# Fitting a minibinder to the nucleoside triphosphatase YtkD

A methionine on one of the target's helices sat in the middle of this site, between a run of glutamates and strands bearing hydrophobic side chains. The target was the nucleoside triphosphatase YtkD from Bacillales, and the starting design was a 66-residue minibinder.

Target sequence: MHEFRDYYGHRVRLAFTADPFSPSPGHVWVICRYGGQWLLTDHPRRGLEFPGGKVEEGETAAEAAAREVMEETGGIVGRLEYIGQYEVEPDIVKNMYFADIAALVERGSYLETNGPVLLEELPDDIRADSRFSYLMKDDVLALSLLELRRRGWID

Starting binder sequence: MRERFRFRSLFFFDPDATREEIIRTMKERLERVRRDFLENGSMSASMLRRYFLLLDFLRALERQRR

Co-folded model of the target and the binder:
Amino acid sequence: MHEFRDYYGHRVRLAFTADPFSPSPGHVWVICRYGGQWLLTDHPRRGLEFPGGKVEEGETAAEAAAREVMEETGGIVGRLEYIGQYEVEPDIVKNMYFADIAALVERGSYLETNGPVLLEELPDDIRADSRFSYLMKDDVLALSLLELRRRGWID
Amino acid sequence: MRERFRFRSLFFFDPDATREEIIRTMKERLERVRRDFLENGSMSASMLRRYFLLLDFLRALERQRR
């Protein structure tokens, strides 16, 4: 169990276990890989971030994860792994996933975002990099990357 | 924790699938959703949005050459 504050000072709890805070998370967040690169989306106001969003009526969190990746990046998920869950005070609960992308499809529109961005490497100090969304600038990303490394899913 | 939902979800595909296999799977899933709608006479707004998202991807894949 980890506790820290996000970019705006909200309390966050995070665990790399099954449903530590809710069996019915309202949101998803997906760390995506495509061909050895990181697949992000370019949000017009926030900047570069991993895809995510709300779980809609009639879909599971895993289904929402695959859908959000398609909508925001054009990525077709091949493999999806649950890694953990985090809670942002007071009511936001998000499932975290790791996704291997099977295909990347160029779309005419990505609606809410400017579409995919592929990076061979993430910067050493994302907090100091103005290209990145505030959603990438707290311990959620840092801890998730360590956990992915611990599981042997990334180098 | 690894999970495969291909046969139960519109948006999960075989990680080893070829482009042609992905296209074929999308066509099969779109047809199944259409058939279920015709049999049951209704479709939720959420399912309709997901149907059109999948259709948009199928069109894009068919438009792009190998």

All structures and binding effects here were computed, not measured.

In the starting model, a binder loop laid F11 and F12 against that target helix, while F13 made a backbone hydrogen bond with target V77. The binder's third helix offered S46, R49 and R50 to an acidic target loop, L53 to target E71, and F57 and L61 to the patch around target M70, I76 and V105. Each variant was made from the best design so far, called the parent sequence, and compared with it.

## 1. F5L, F12K and L53A

Together, F5L, F12K and L53A were predicted to be strongly affinity-reducing. In the parent, binder F12 had rested against target A62, E63, A66 and L80, L53 had met target E71, and F5, in the first helix, had lacked a steady partner. The variant could not be placed reliably, so its contacts were unknown. Losing hydrophobic surface from both the loop and the third helix was a plausible cause.

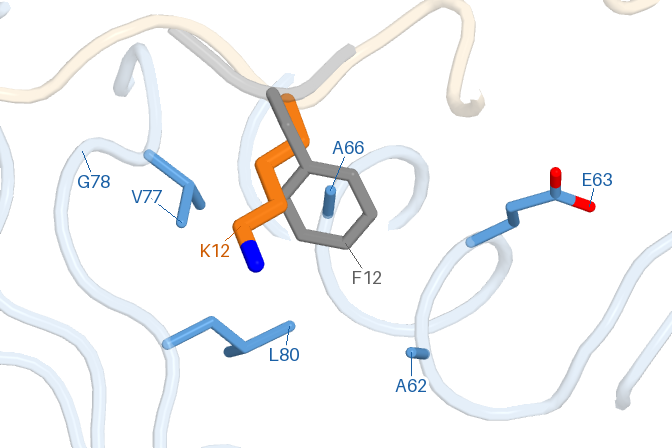
F12K, with the old side chain in gray, the new one in orange, and target residues including A62, E63, A66 and L80 in blue. Here and below, any dashes link polar atoms that lie close in one sampled model; the description keeps to bonds found in a majority of the models.

## 2. F12V, F57Y and L61H

Binding was modelled for F12V, F57Y and L61H, which hurt it badly. Binder F57 had nestled among target M70, G74, I76, V105 and R107, with L61 also against V105. No dependable complex emerged. Polar groups are costly to bury without hydrogen-bond partners, which may have counted against the tyrosine and histidine, but no edit was isolated.

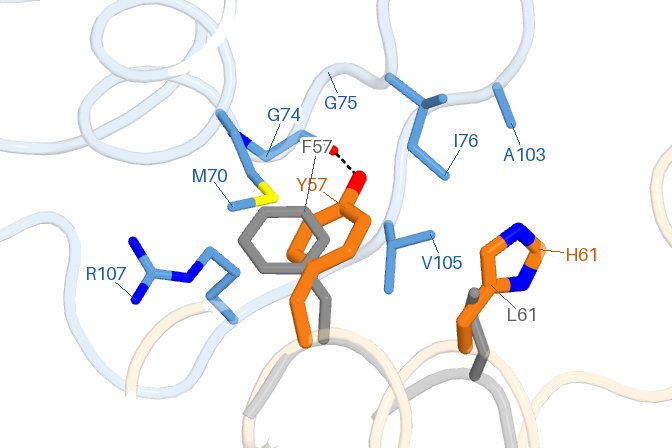
F57Y and L61H, shown with target M70, I76, V105 and R107.

## 3. F12K, P15H and D56Q

The predicted consequence of F12K, P15H and D56Q for complex formation was a loss. In the binder loop, K12 left the target helix for G78, R79 and L80, and H15 met target D100 where proline had met G78. Neutral Q56, on the third helix, only grazed target R107, formerly the aspartate's salt-bridge partner.

Binder R49 gained a salt bridge to target E71 but approached the like charge of R67, and binder F57 lost target I76. Any of these shifts could have contributed.

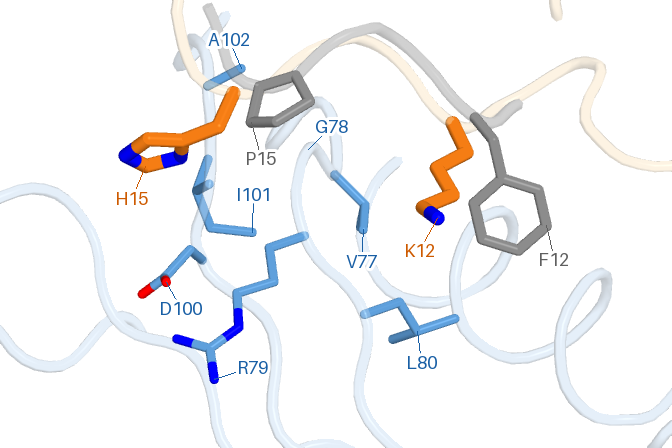
F12K and P15H, shown with target G78, R79, L80 and D100.

## 4. F5M, S46T and F57Y

F5M, S46T and F57Y came out as sharply affinity-reducing in the prediction. Binder S46 had hydrogen-bonded to the backbone of target E57, while F5 had made no lasting contact. The variant had no trustworthy binding arrangement. This second setback involving F57Y suggested that a hydroxyl fitted poorly near target M70 and I76, though the branched threonine could also have interfered.

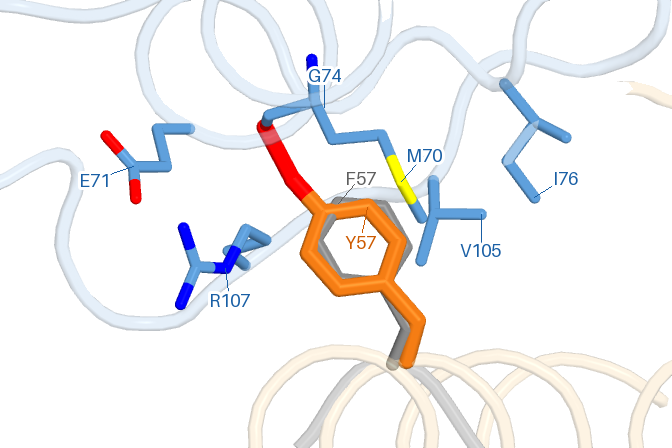
F57Y, shown with target M70, G74, I76, V105 and R107.

## 5. R2T, F12I and R65P

R2T, F12I and R65P neither clearly helped nor hurt modelled binding, so the parent sequence stayed. Binder I12 kept target A62 and E63 but gave up A66 and L80. In the first helix, T2 lost arginine's salt bridge to target E81, while binder position 65 had no steady contact before or after. Neither that bridge nor the F12 ring seemed essential, although new hydrogen bonds from binder S46 and R50 to the acidic loop may have compensated.

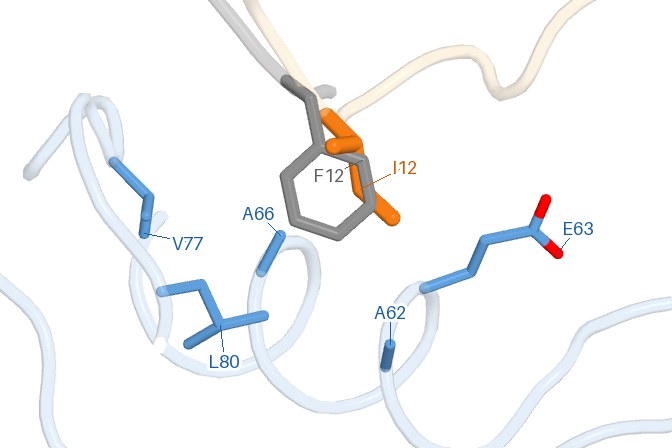
F12I, shown with target A62, E63, A66 and L80.

## 6. R8Q and F12Y

For R8Q with F12Y, the computed result was a large loss of binding. Binder Y12 retained only target L80 among the phenylalanine's partners. Q8, in the same loop, brushed target T60 and E63, where arginine had held no steady contact. The added hydroxyl may have displaced the ring from the target's alanines, but R8Q could not be ruled out.

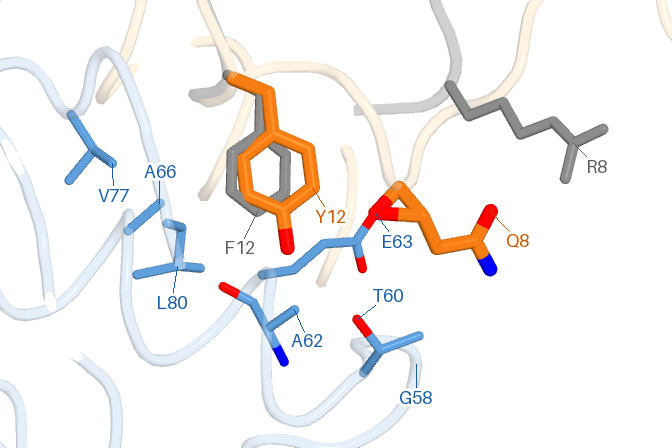
F12Y and R8Q, shown with target T60, A62, E63, A66 and L80.

## 7. F12K, P15V and L53Y

F12K, P15V and L53Y were expected to reduce affinity severely. The original residues had met target A66 and its neighbours, G78, and E71, respectively, and the model was too uncertain to say what replaced those contacts. A charge on a largely nonpolar patch, a looser loop without proline and a bulky ring at position 53 were all possible causes.

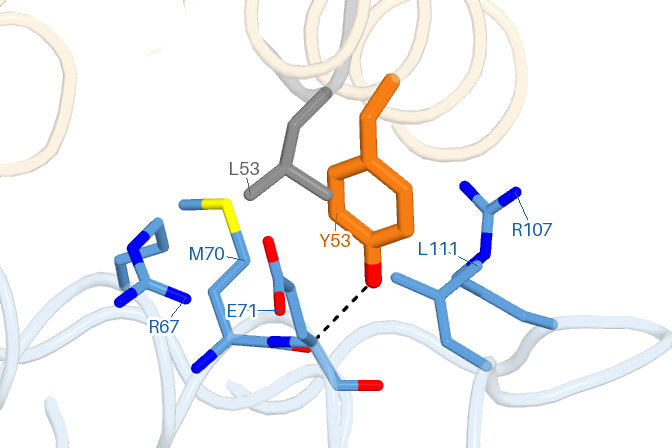
L53Y, shown with target R67, M70, E71 and R107.

## 8. F12H and R50G

Binding was computed for F12H and R50G, which weakened it. Binder H12 traded the phenylalanine's packing for a hydrogen bond to the backbone of target G78. G50 lost arginine's salt bridges to target E59 and E63 and its hydrogen bond to the G58 backbone. Glycine also tends to destabilize helices, so either edit could have been responsible.

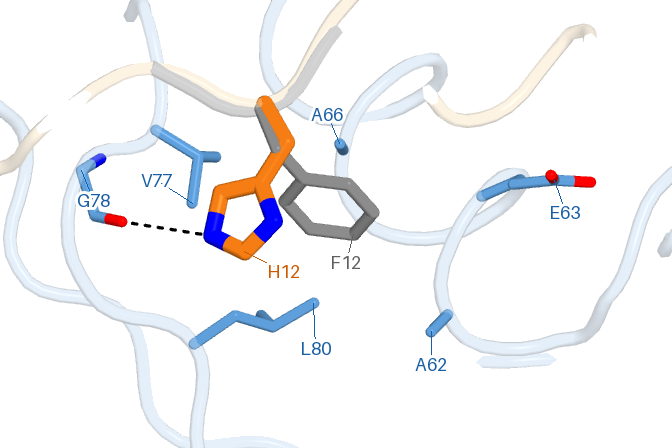
F12H, shown with target A62, E63, A66, G78 and L80.

## 9. I22L and M47L

I22L and M47L brought a predicted gain in binding, and both entered the parent sequence. On the binder's second helix, I22 had only skimmed target I76 and A103, whereas L22 settled against I76. Leucine branches farther from the backbone, which probably suited that gap. Position 47, on the third helix, had no steady target contact either way, though an effect on the binder's own fold remained possible.

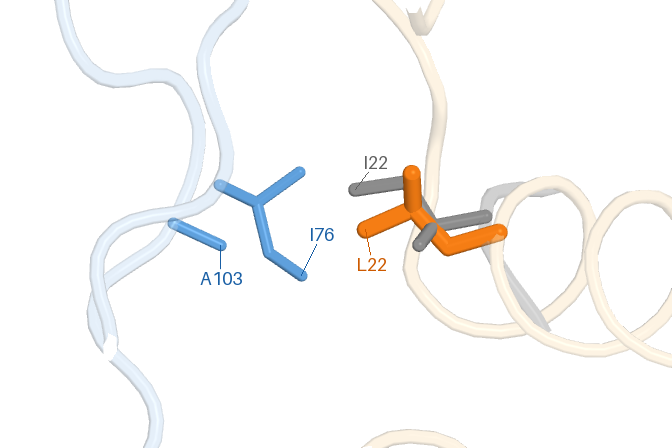
I22L, shown with target I76 and A103.

## 10. F57V

F57V alone was predicted to be affinity-enhancing and was carried forward. Binder V57 kept target M70 and I76 but, in this model, gave up G74, V105 and R107. Meanwhile binder L53 and L54 both came to rest on target M70. The smaller side chain apparently let the third helix close around the methionine, a reading that also fitted the poor showing of both variants with the larger Y57.

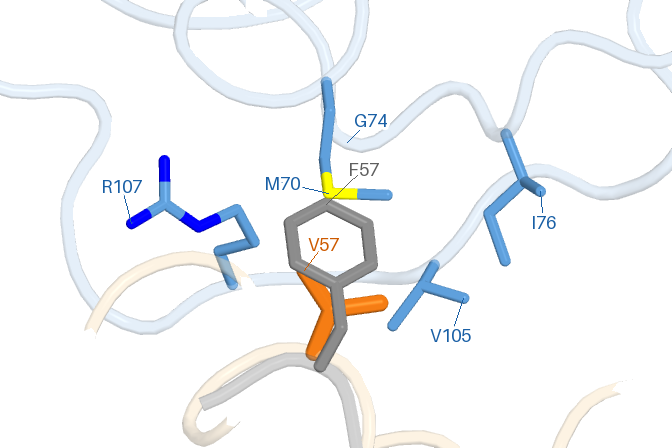
F57V, shown with target M70, G74, I76, V105 and R107.

## 11. R8S and L53M

When R8S and L53M were evaluated, they greatly hurt predicted binding. Binder M53 kept target E71 but exchanged M70 for R107. S8 gained a backbone-mediated hydrogen bond with target E63, yet binder S46 and R50 lost theirs to the acidic loop. Leucine's shape may have mattered for seating the helix, although R8S clouded that inference.

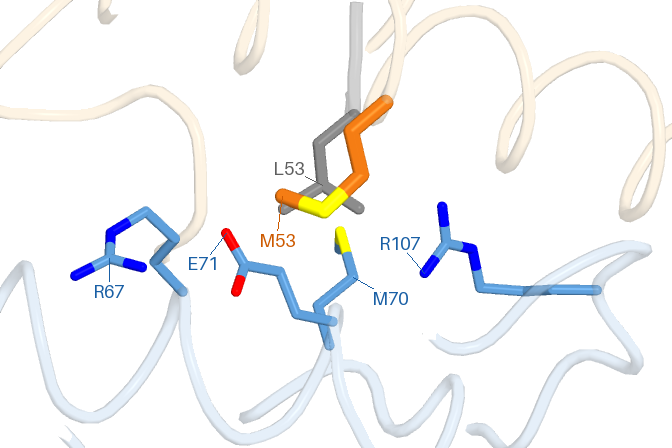
L53M, shown with target R67, M70, E71 and R107.

## 12. F7K, F12V and L61Y

The modelled effect of F7K, F12V and L61Y on complex formation was a gain, and all three joined the parent sequence. Where binder L61 had reached only target V105, Y61 spanned I76, A103 and V105, and nearby Q64 added a hydrogen bond to the backbone of target L104. Binder M26 and V57 lost their hold on I76.

In the loop, V12 made only glancing contact with target A66, V77, G78 and L80, and position 7 still had no steady partner. The tyrosine's broad coverage was the likeliest benefit, though it was not tested alone. Valine's acceptance here also pointed suspicion in variant 2 toward F57Y or L61H.

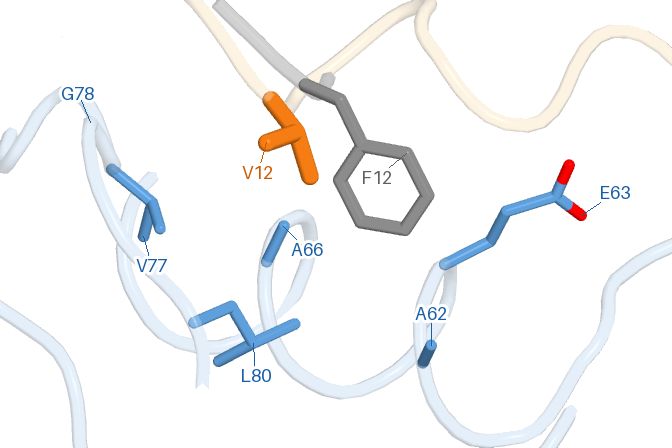
F12V, shown with target A66, V77, G78 and L80.

## 13. F13Y and R49Q

F13Y and R49Q were computed to be roughly affinity-neutral and were not kept. Binder Y13 preserved both the packing against target I76 and the backbone hydrogen bond with V77. Q49 lost the salt bridge to target E56. That bridge was perhaps worth little, or was offset as binder F5 met target A62 and E63 and binder M26 regained I76.

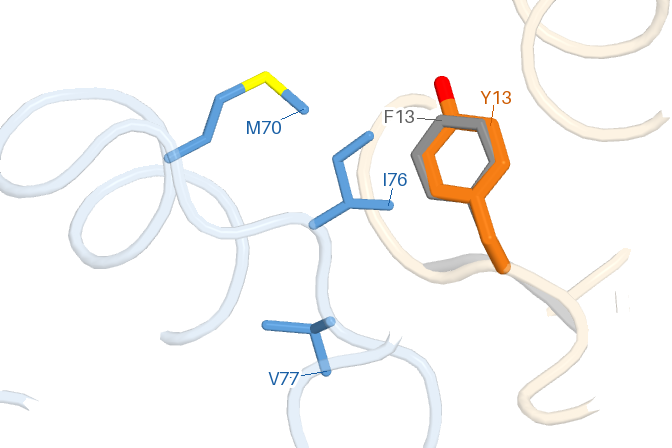
F13Y, shown with target M70, I76 and V77.

## 14. K7L, L53R and Y61R

Binding was modelled for K7L, L53R and Y61R, which damaged it heavily. Binder L53 had covered target M70 and E71, Y61 had lain across the hydrophobic strands, and K7 had lacked a partner. With no reliable complex to inspect, the explanation was tentative: the arginines would have brought charge to mostly nonpolar surfaces near target R67 and R107.

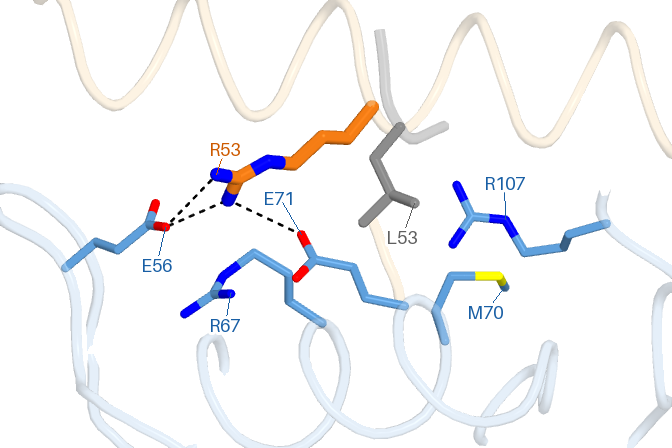
L53R, shown with target R67, M70, E71 and R107.

## 15. F5Q and V12M

F5Q and V12M made no appreciable difference to predicted complex formation, leaving the parent sequence unchanged. The longer M12 pressed against target A62 and E63, while binder position 5 swapped a faint contact with E63 for one with A62. Fuller packing at position 12 thus brought no evident reward.

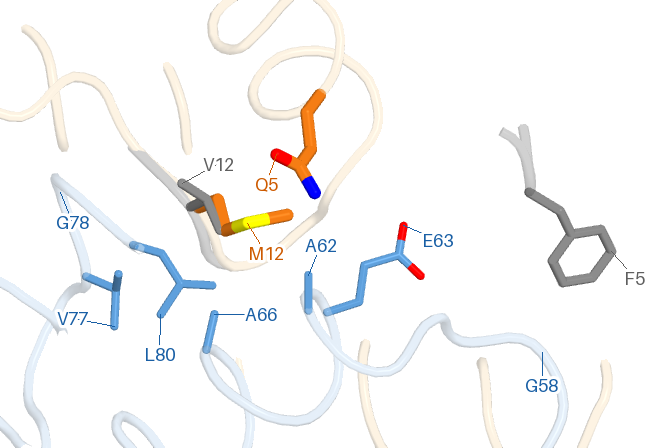
V12M and F5Q, shown with target A62, E63, A66 and L80.

## 16. R8Y, F11Y and S46A

R8Y, F11Y and S46A were predicted to be affinity-reducing. Binder Y11 lay against target A66, R67 and M70 as phenylalanine had, and Y8 lost a marginal contact with target E63. A46 lacked the hydroxyl to bond with the backbone of target E57, although binder R50 picked up such a bond. With so little net change, the contacts did not clearly explain the loss.

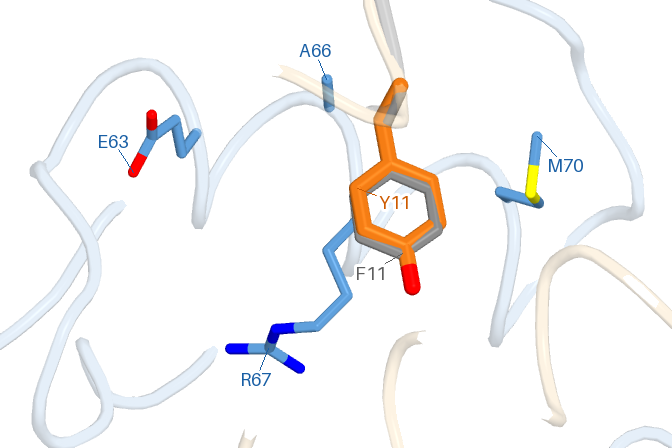
F11Y, shown with target E63, A66, R67 and M70.

## The final design and what the predictions favored

The best design was variant 12, carrying F7K, F12V, I22L, M47L, F57V and L61Y. Its predicted binding was far better than that of the starting design, and its interface was modelled with confidence.

Final binder sequence: MRERFRKRSLFVFDPDATREELIRTMKERLERVRRDFLENGSMSASLLRRYFLLLDVLRAYERQRR

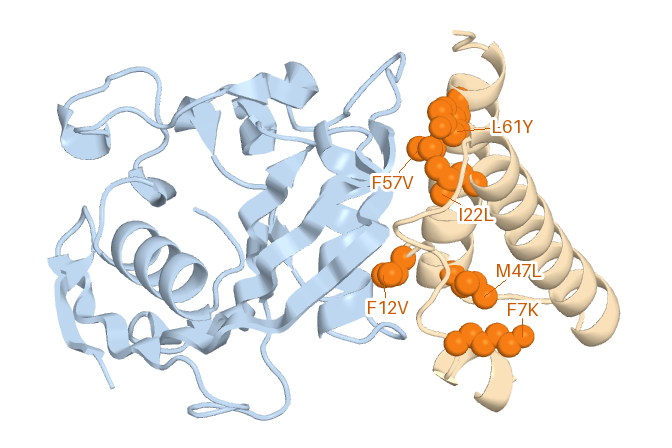
The whole final complex, with the target in pale blue, the binder in pale orange, and side chains that differ from the start as orange spheres.

The predictions favored close hydrophobic cover over target M70, I76 and V105. Around M70, that meant binder F11, leucines at 53 and 54, and a small nonpolar residue at 57, the only position with an isolated benefit. Along the strands, it meant L22, Y61, P15 and an aromatic residue at 13, whose backbone paired with target V77.

At the rim, the favored design used binder S46, R50 and Q64 for hydrogen bonds to the target backbone, and D56 for a salt bridge to target R107. The salt bridges from binder R2 and R49 looked dispensable, and position 12 accepted phenylalanine, isoleucine, valine or methionine.

The things to avoid were inferred only from combined edits. Predicted binding fell in every variant with lysine, histidine or tyrosine at binder position 12, tyrosine at 57, histidine or arginine at 61, or any replacement of L53. It also fell whenever P15, S46, R50, D56 or even the peripheral R8 was changed. Overall, the predictions favored keeping charge and polar groups at the rim, with snug nonpolar side chains around the target's methionine.